The binder covers a largely helical surface of the target, a cyclic-phosphate processing Receiver domain-containing protein. Exposed phenylalanines and methionines lie there among acidic side chains, and the adjoining loops add a few lysines.

Target sequence: MKKLIVWLDDLRDPSNYGLPDAVWLKNSSEFMDFINDKGKLYRRVSEWHMDNDLGEVFEGYDCLSMLEEKFVFGKPPVVDNVKIFVHTSNPSAARKFMLAADSFKKFGIEIKQNIY

The binder is a 77-residue minibinder that meets this surface with two helices.

Starting sequence: SKEIERKLKEFDELMARKDKAMLEAARQKMIAAGITDKAEIERRLKKGANALKKRRAAERQQYRQQLEEQQREQQQQ

Structure prediction before any mutation:
């Protein structure tokens, strides 16, 4: 089964970071549409690359919270070793993401900081 | 069924609390960033609220479908 990579970033193109086939989501609305896709594509994602500043009222952390809810009220990943990579250099934002790590571990998902 | 409707009500109440908190946090962030135009703040919050409303409707429908599937599977066992 083909694994998906999601890249949530309003400015940085994933093809410039070695991920030309990543699903590039540029804002919270596109993220919401993706995780609510009727084909349940979110279950096939092996890597979630998430920045926090999206240039809008909602942040990447809000999207992380929505993803957590999706696993609580939806179905678990169908791929193994799922990772969430936190791209923000903002210390407060990075801390919020890392505080969610224990919650995501329950779904087999590891949160890691990875600043490009 | 009554159990499904109870779970959907719990979902609605939880999501309403979370969405209210998200919108209030967004308001405080804009104020802290120095945005003083109240009309602009409310416009951005309304756009965010509309996006959340659309999201919650889709998630509620998917959650209902999962609950109905689970109920059918239990009745077959």

All structures and effects described here come from a model that predicts structure, and none was measured. Each design makes one change to the current lead, the highest-ranked binder so far, which at first is the starting sequence.

## Design 1: Y63I

What happens when Y63, in the binder's second helix, becomes isoleucine?

Prediction: Computed binding goes down sharply, and the change is dropped. Y63 rests against target F73, whereas the variant cannot be placed reliably on the target. A short, branched side chain may be a poor substitute for contact between two aromatic rings.

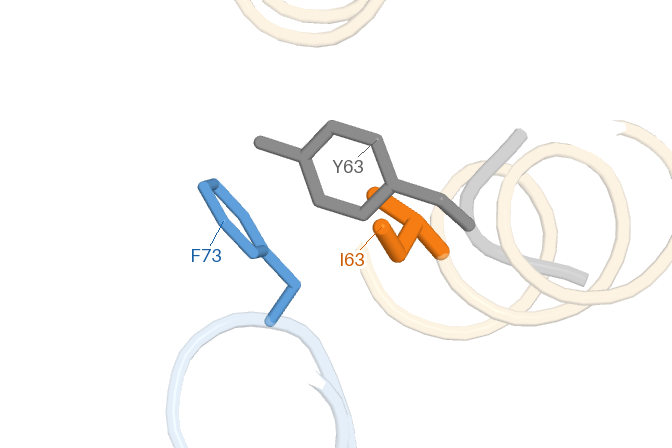
Y63I beside target F73, with the old side chain in gray, the new one in orange and the target residue in blue. Here and below, any dashes link polar atoms that lie close in one sampled model; only those that persist from model to model count as bonds in the text.

## Design 2: Q66N

Q66N shortens an amide side chain in the second helix by one carbon. Does that matter?

Prediction: Predicted binding is improved, and this design becomes the current lead. Both amides hydrogen-bond to the backbone of target F73, but the packing shifts from target G74 to K75. The shorter side chain probably fits better where the target's helix gives way to a loop.

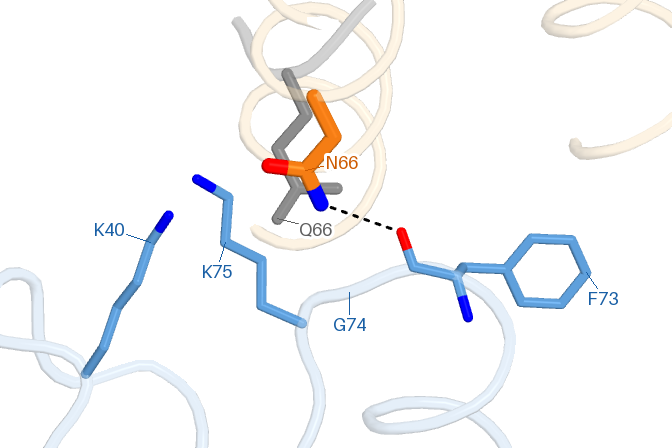
Q66N with target K40, F73, G74 and K75.

## Design 3: M22F

How does the binder fare with phenylalanine in place of M22, in its first helix?

Prediction: It is predicted to bind far more weakly, so M22 stays. The methionine lies against target F58 and D62, and the variant has no dependable binding arrangement. A flexible chain may fit a space that a rigid ring cannot.

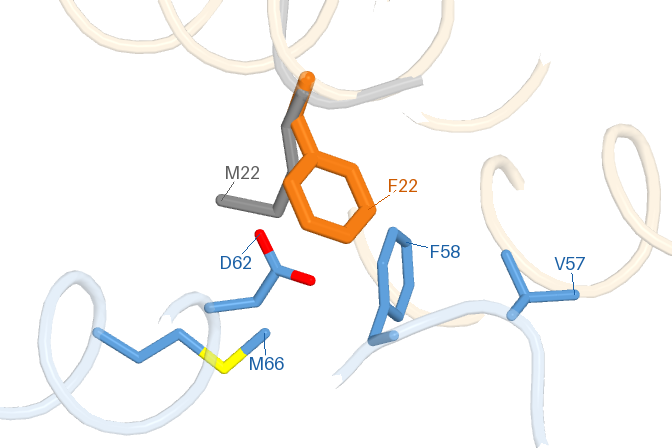
M22F laid onto the earlier design's pose, with target V57, F58, D62 and M66.

## Design 4: Y63R

What does arginine do at binder position 63?

Prediction: Predicted binding is greatly reduced, and the current lead stands. Tyrosine's contact with target F73 gives way to an uncertain placement of the whole binder. Arginine can stack on aromatic rings, but this site appears to prefer a neutral ring to a flexible, charged chain.

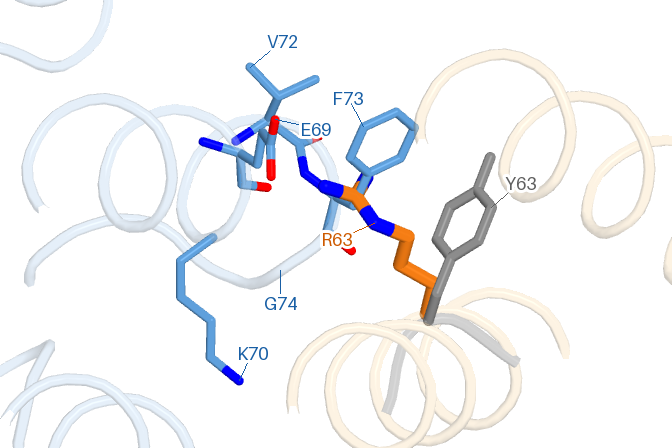
Y63R superimposed on the earlier design's pose, with target E69, K70, V72, F73 and G74.

## Design 5: F11Y

F11Y adds a hydroxyl to a ring in the first helix. What follows?

Prediction: Computed binding goes up, and Y11 joins N66 in the current lead. Either ring sits against target F73, and elsewhere binder E59 gains contact with target N36. The hydroxyl makes no hydrogen bond to the target, so the benefit may come from a small adjustment in how the helices settle.

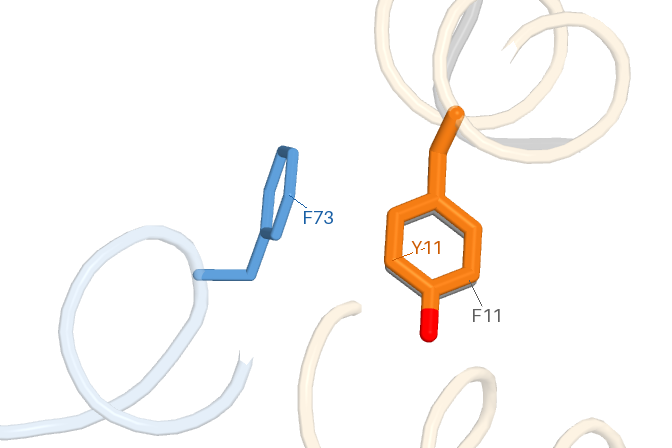
F11Y beside target F73.

## Design 6: M15Y

One turn along the same helix, what is the effect of replacing M15 with tyrosine?

Prediction: Predicted binding is essentially unchanged, and M15 is retained. Both side chains touch target E69 and F73. The ring seems to offer this patch little that methionine does not already supply.

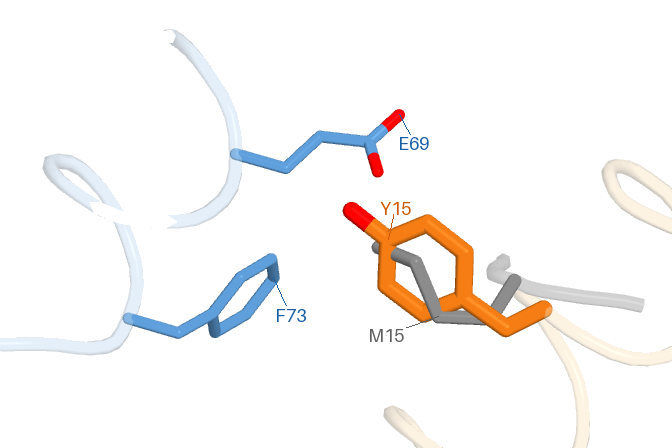
M15Y with target E69 and F73.

## Design 7: L23W

How does tryptophan compare with leucine at position 23 of the first helix?

Prediction: Computed binding falls steeply, so L23 remains. Tryptophan still meets target F58, but binder L52 loses that contact, and binder K29 and R55 stop packing against target E59 and M66, respectively. New contacts with target S65, V57 and D33 do not compensate. The bulky ring probably shifts the surrounding interface.

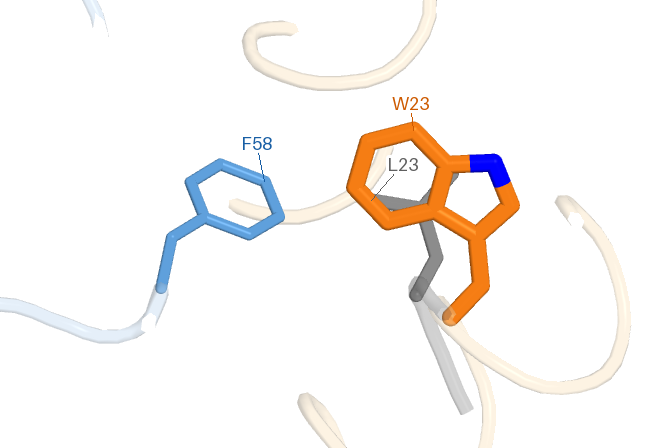
L23W beside target F58.

## Design 8: K29Y

Suppose K29, late in the first helix, becomes tyrosine. What is expected?

Prediction: The design is predicted to bind much more weakly and is set aside. K29 lies along target E59 and forms a salt bridge with it, while the variant finds no convincing position on the target. A neutral ring cannot supply that charge pairing, which likely accounts for the loss.

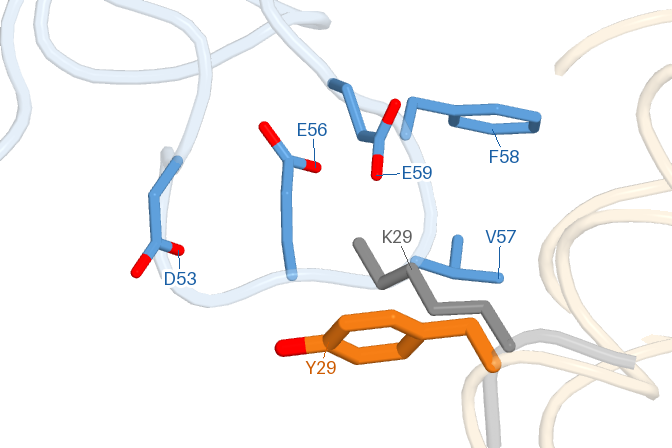
K29Y with target D53, E56, V57, F58 and E59.

## Design 9: I35L

I35L moves a side-chain branch in the binder's loop. Does the ranking move?

Prediction: Computed binding stays about level, and the change is not kept. Neither residue has a lasting contact with the target, and their similar size and chemistry presumably leave the loop much as it was.

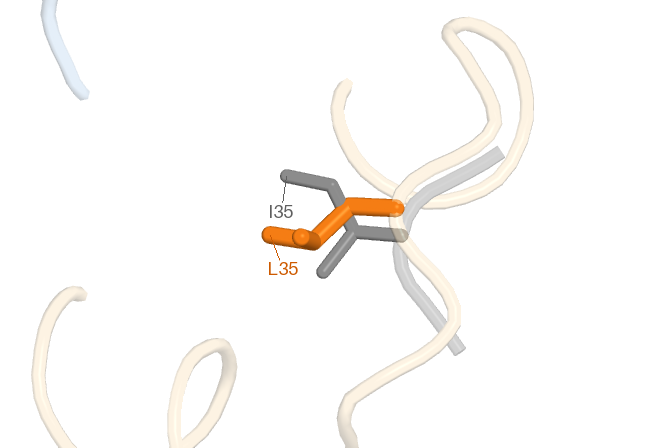
I35L, with no target residue near enough to be drawn.

## Design 10: L14K

What comes of exchanging L14, in the first helix, for a charged lysine?

Prediction: There is no clear shift in predicted binding, and the current lead keeps L14. Leucine touches target F73, whereas lysine has no steady partner. That contact looks dispensable, perhaps because binder Y11, M15 and Y63 also cover the ring.

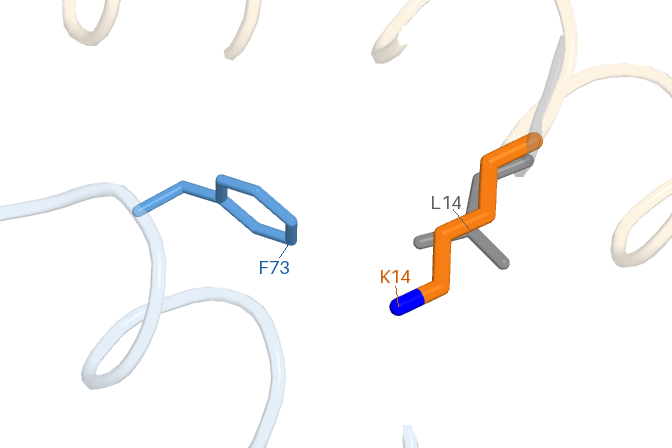
L14K beside target F73.

## Design 11: Q62E

Q62E turns an amide in the second helix into an acid of similar shape. How does it rank?

Prediction: This design is predicted to bind more tightly and becomes the current lead. Q62 hydrogen-bonds to target K70 and the backbone of target N36. E62 instead forms salt bridges with target K40 and K70 and a hydrogen bond to target Y42. A carboxylate appears well matched to two positive charges and a hydroxyl donor.

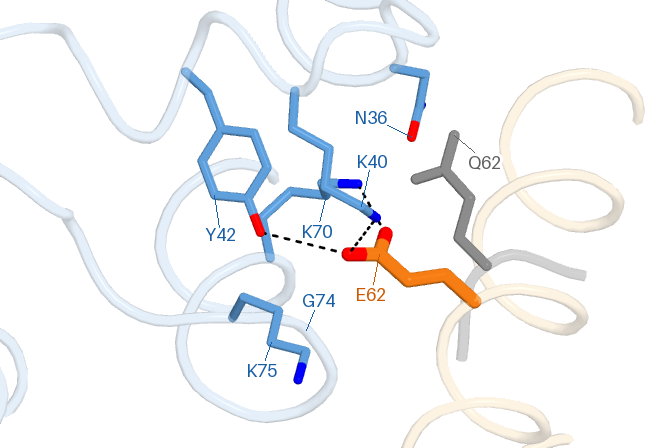
Q62E with target N36, K40, Y42, K70, G74 and K75.

## Design 12: Y63I

With Y11, E62 and N66 now in the binder, what does Y63I do?

Prediction: Predicted binding is reduced, and Y63 stays. Isoleucine does reach target F73, but binder N66 loses its hydrogen bonds to the backbone of target F73 and G74, and binder M22 parts from target M66. The penalty is milder than in design 1, possibly because the intervening changes help hold the binder in place.

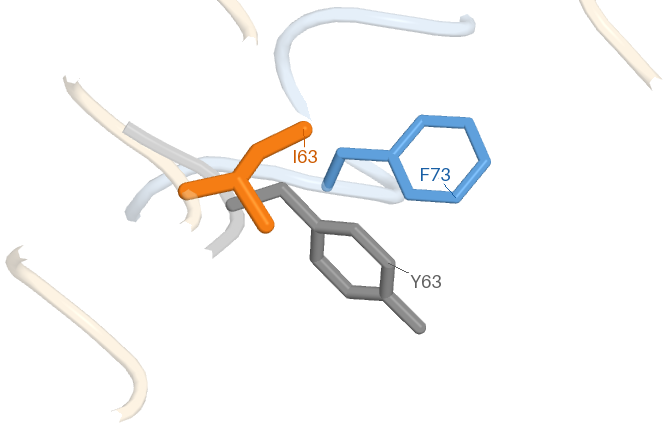
Y63I beside target F73.

## Design 13: R6Q

R6Q removes a positive charge early in the first helix. What is the result?

Prediction: Computed binding is much the same, so R6 is left in place. Neither side chain consistently reaches the target, and this charge seems to matter little despite the acidic binding surface.

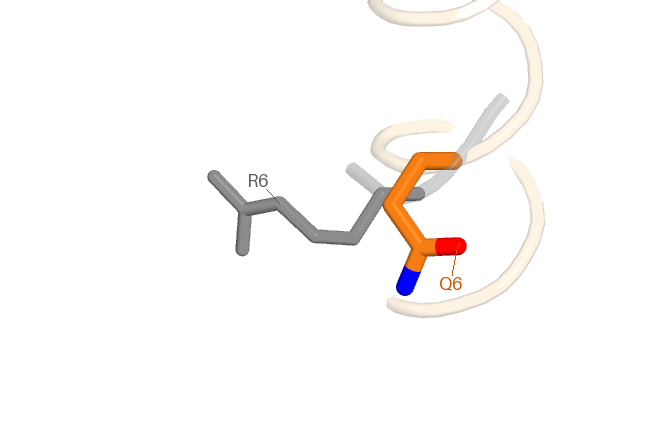
R6Q, with no target residue within drawing range.

## Design 14: Y63G

What if binder position 63 becomes glycine, which has no side chain?

Prediction: Computed binding goes down, and the change is discarded. Both position 63 and binder Y11 lose contact with target F73, and binder E62 loses its hydrogen bond to target Y42. Binder A26 and K47 gain contacts with target F58 and E56, respectively, without making up the difference. Y63 seems to support the contacts around it, and glycine may also loosen the helix.

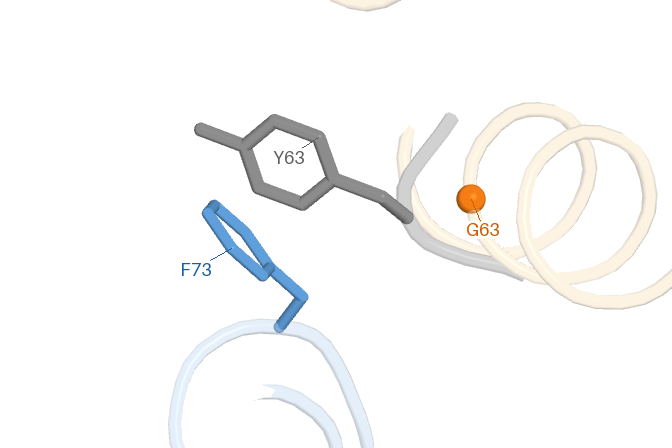
Y63G beside target F73.

## Design 15: E69Q

How does the design respond when the binder's own E69, in the second helix, becomes glutamine?

Prediction: Predicted binding holds roughly steady, and the current lead is unaltered. The glutamate's salt bridge with target K75 disappears, and glutamine finds no regular partner. Salt bridges exposed to water often contribute little, which may be the case here.

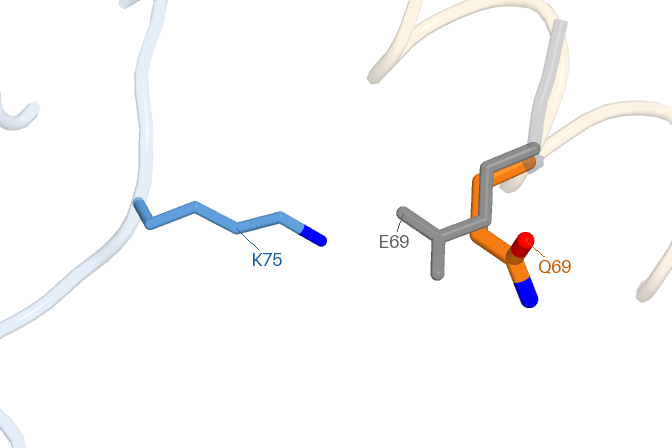
Binder E69Q beside target K75.

## Design 16: L23E

What is the effect of glutamate in place of L23 in the first helix?

Prediction: The variant is predicted to bind more weakly and is not carried forward. Position 23 loses its hold on target F58. The salt bridge from binder K54 to target D33 and the hydrogen bond from binder E62 to target Y42 also go, although binder L14 regains target F73. Together with L23W, this suggests a need for a medium-sized nonpolar side chain.

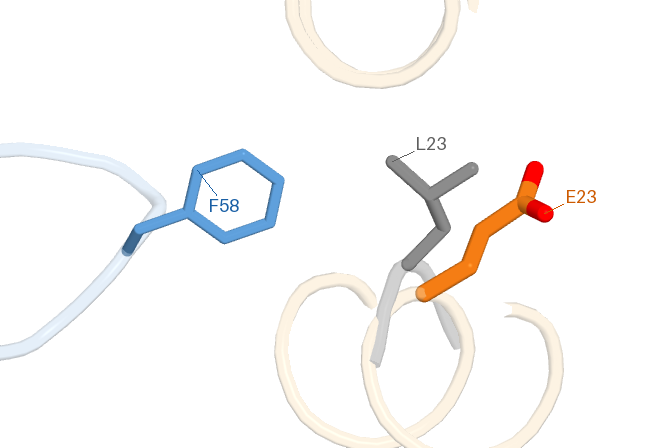
L23E beside target F58.

## Design 17: R55S

R55S trades a long, charged side chain in the second helix for a small polar one. What happens?

Prediction: Predicted binding is improved, making this the current lead. R55 lies against target M32 and M66 and pairs with target E69. Serine keeps only the M32 contact and adds a hydrogen bond to target N36. Binder E59 lets go of target N36 and K70, while binder E62 gains packing against target K40. The smaller residue may let the helix seat better, though the contacts alone do not settle why the trade pays.

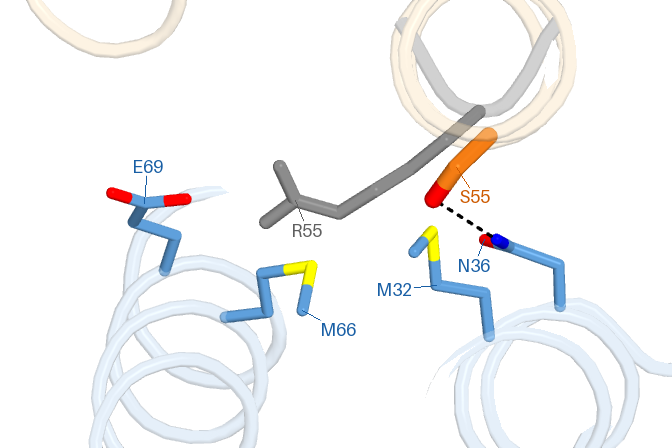
R55S with target M32, N36, M66 and E69.

## Design 18: R56K

At the next position in the binder, how does lysine compare with R56?

Prediction: Computed binding is effectively unchanged, and R56 stays. Both residues form a salt bridge with target E69, so either positive group appears to serve.

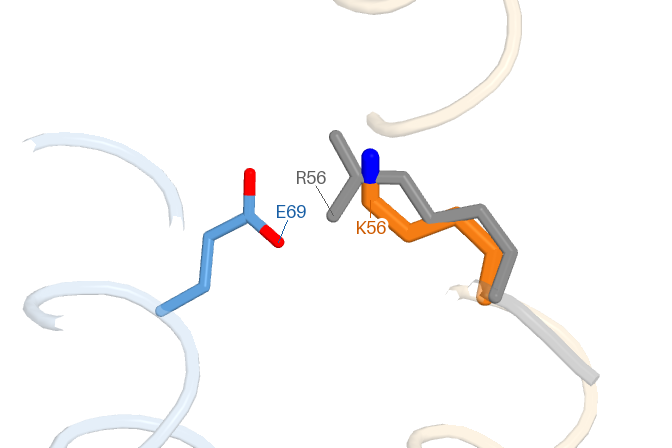
R56K beside target E69.

## The highest-ranked design

Design 17 is the best overall. It carries F11Y, R55S, Q62E and Q66N, and is predicted to bind far more tightly than the starting design, with a confidently modelled interface.

Final sequence: SKEIERKLKEYDELMARKDKAMLEAARQKMIAAGITDKAEIERRLKKGANALKKSRAAERQEYRQNLEEQQREQQQQ

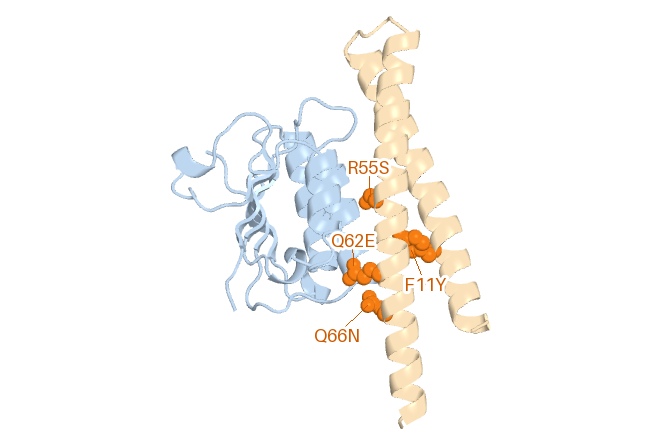
The final complex, with the target in pale blue, the binder in pale orange and the side chains that differ from the start as orange spheres.

## What this target wants from a binder

The predictions favor well-fitted packing around two target phenylalanines. Target F73 is covered by binder Y11, M15 and Y63. Tyrosine outranks every alternative tried at 63 and outranks phenylalanine at 11, while position 15 accepts methionine or tyrosine. Target F58 is covered by binder M22, L23 and L52, and the changes at 22 and 23 point to nonpolar side chains of moderate size.

Around these patches, the predictions favor closely matched polar groups. On the binder, that means lysine at 29 for target E59, glutamate at 62 for target K40, Y42 and K70, asparagine at 66 for the backbone of target F73 and G74, and serine at 55 for target M32 and N36. Either arginine or lysine at 56 pairs with target E69.

The changes to avoid, by these predictions, are replacing binder Y63, putting bulky rings at 22 or 23, placing an acid at 23, and exchanging K29 for a neutral ring. Binder positions 6, 14, 35 and 69 tolerate the substitutions tried, even where a contact is lost, so a contact in the model need not be one on which predicted binding depends.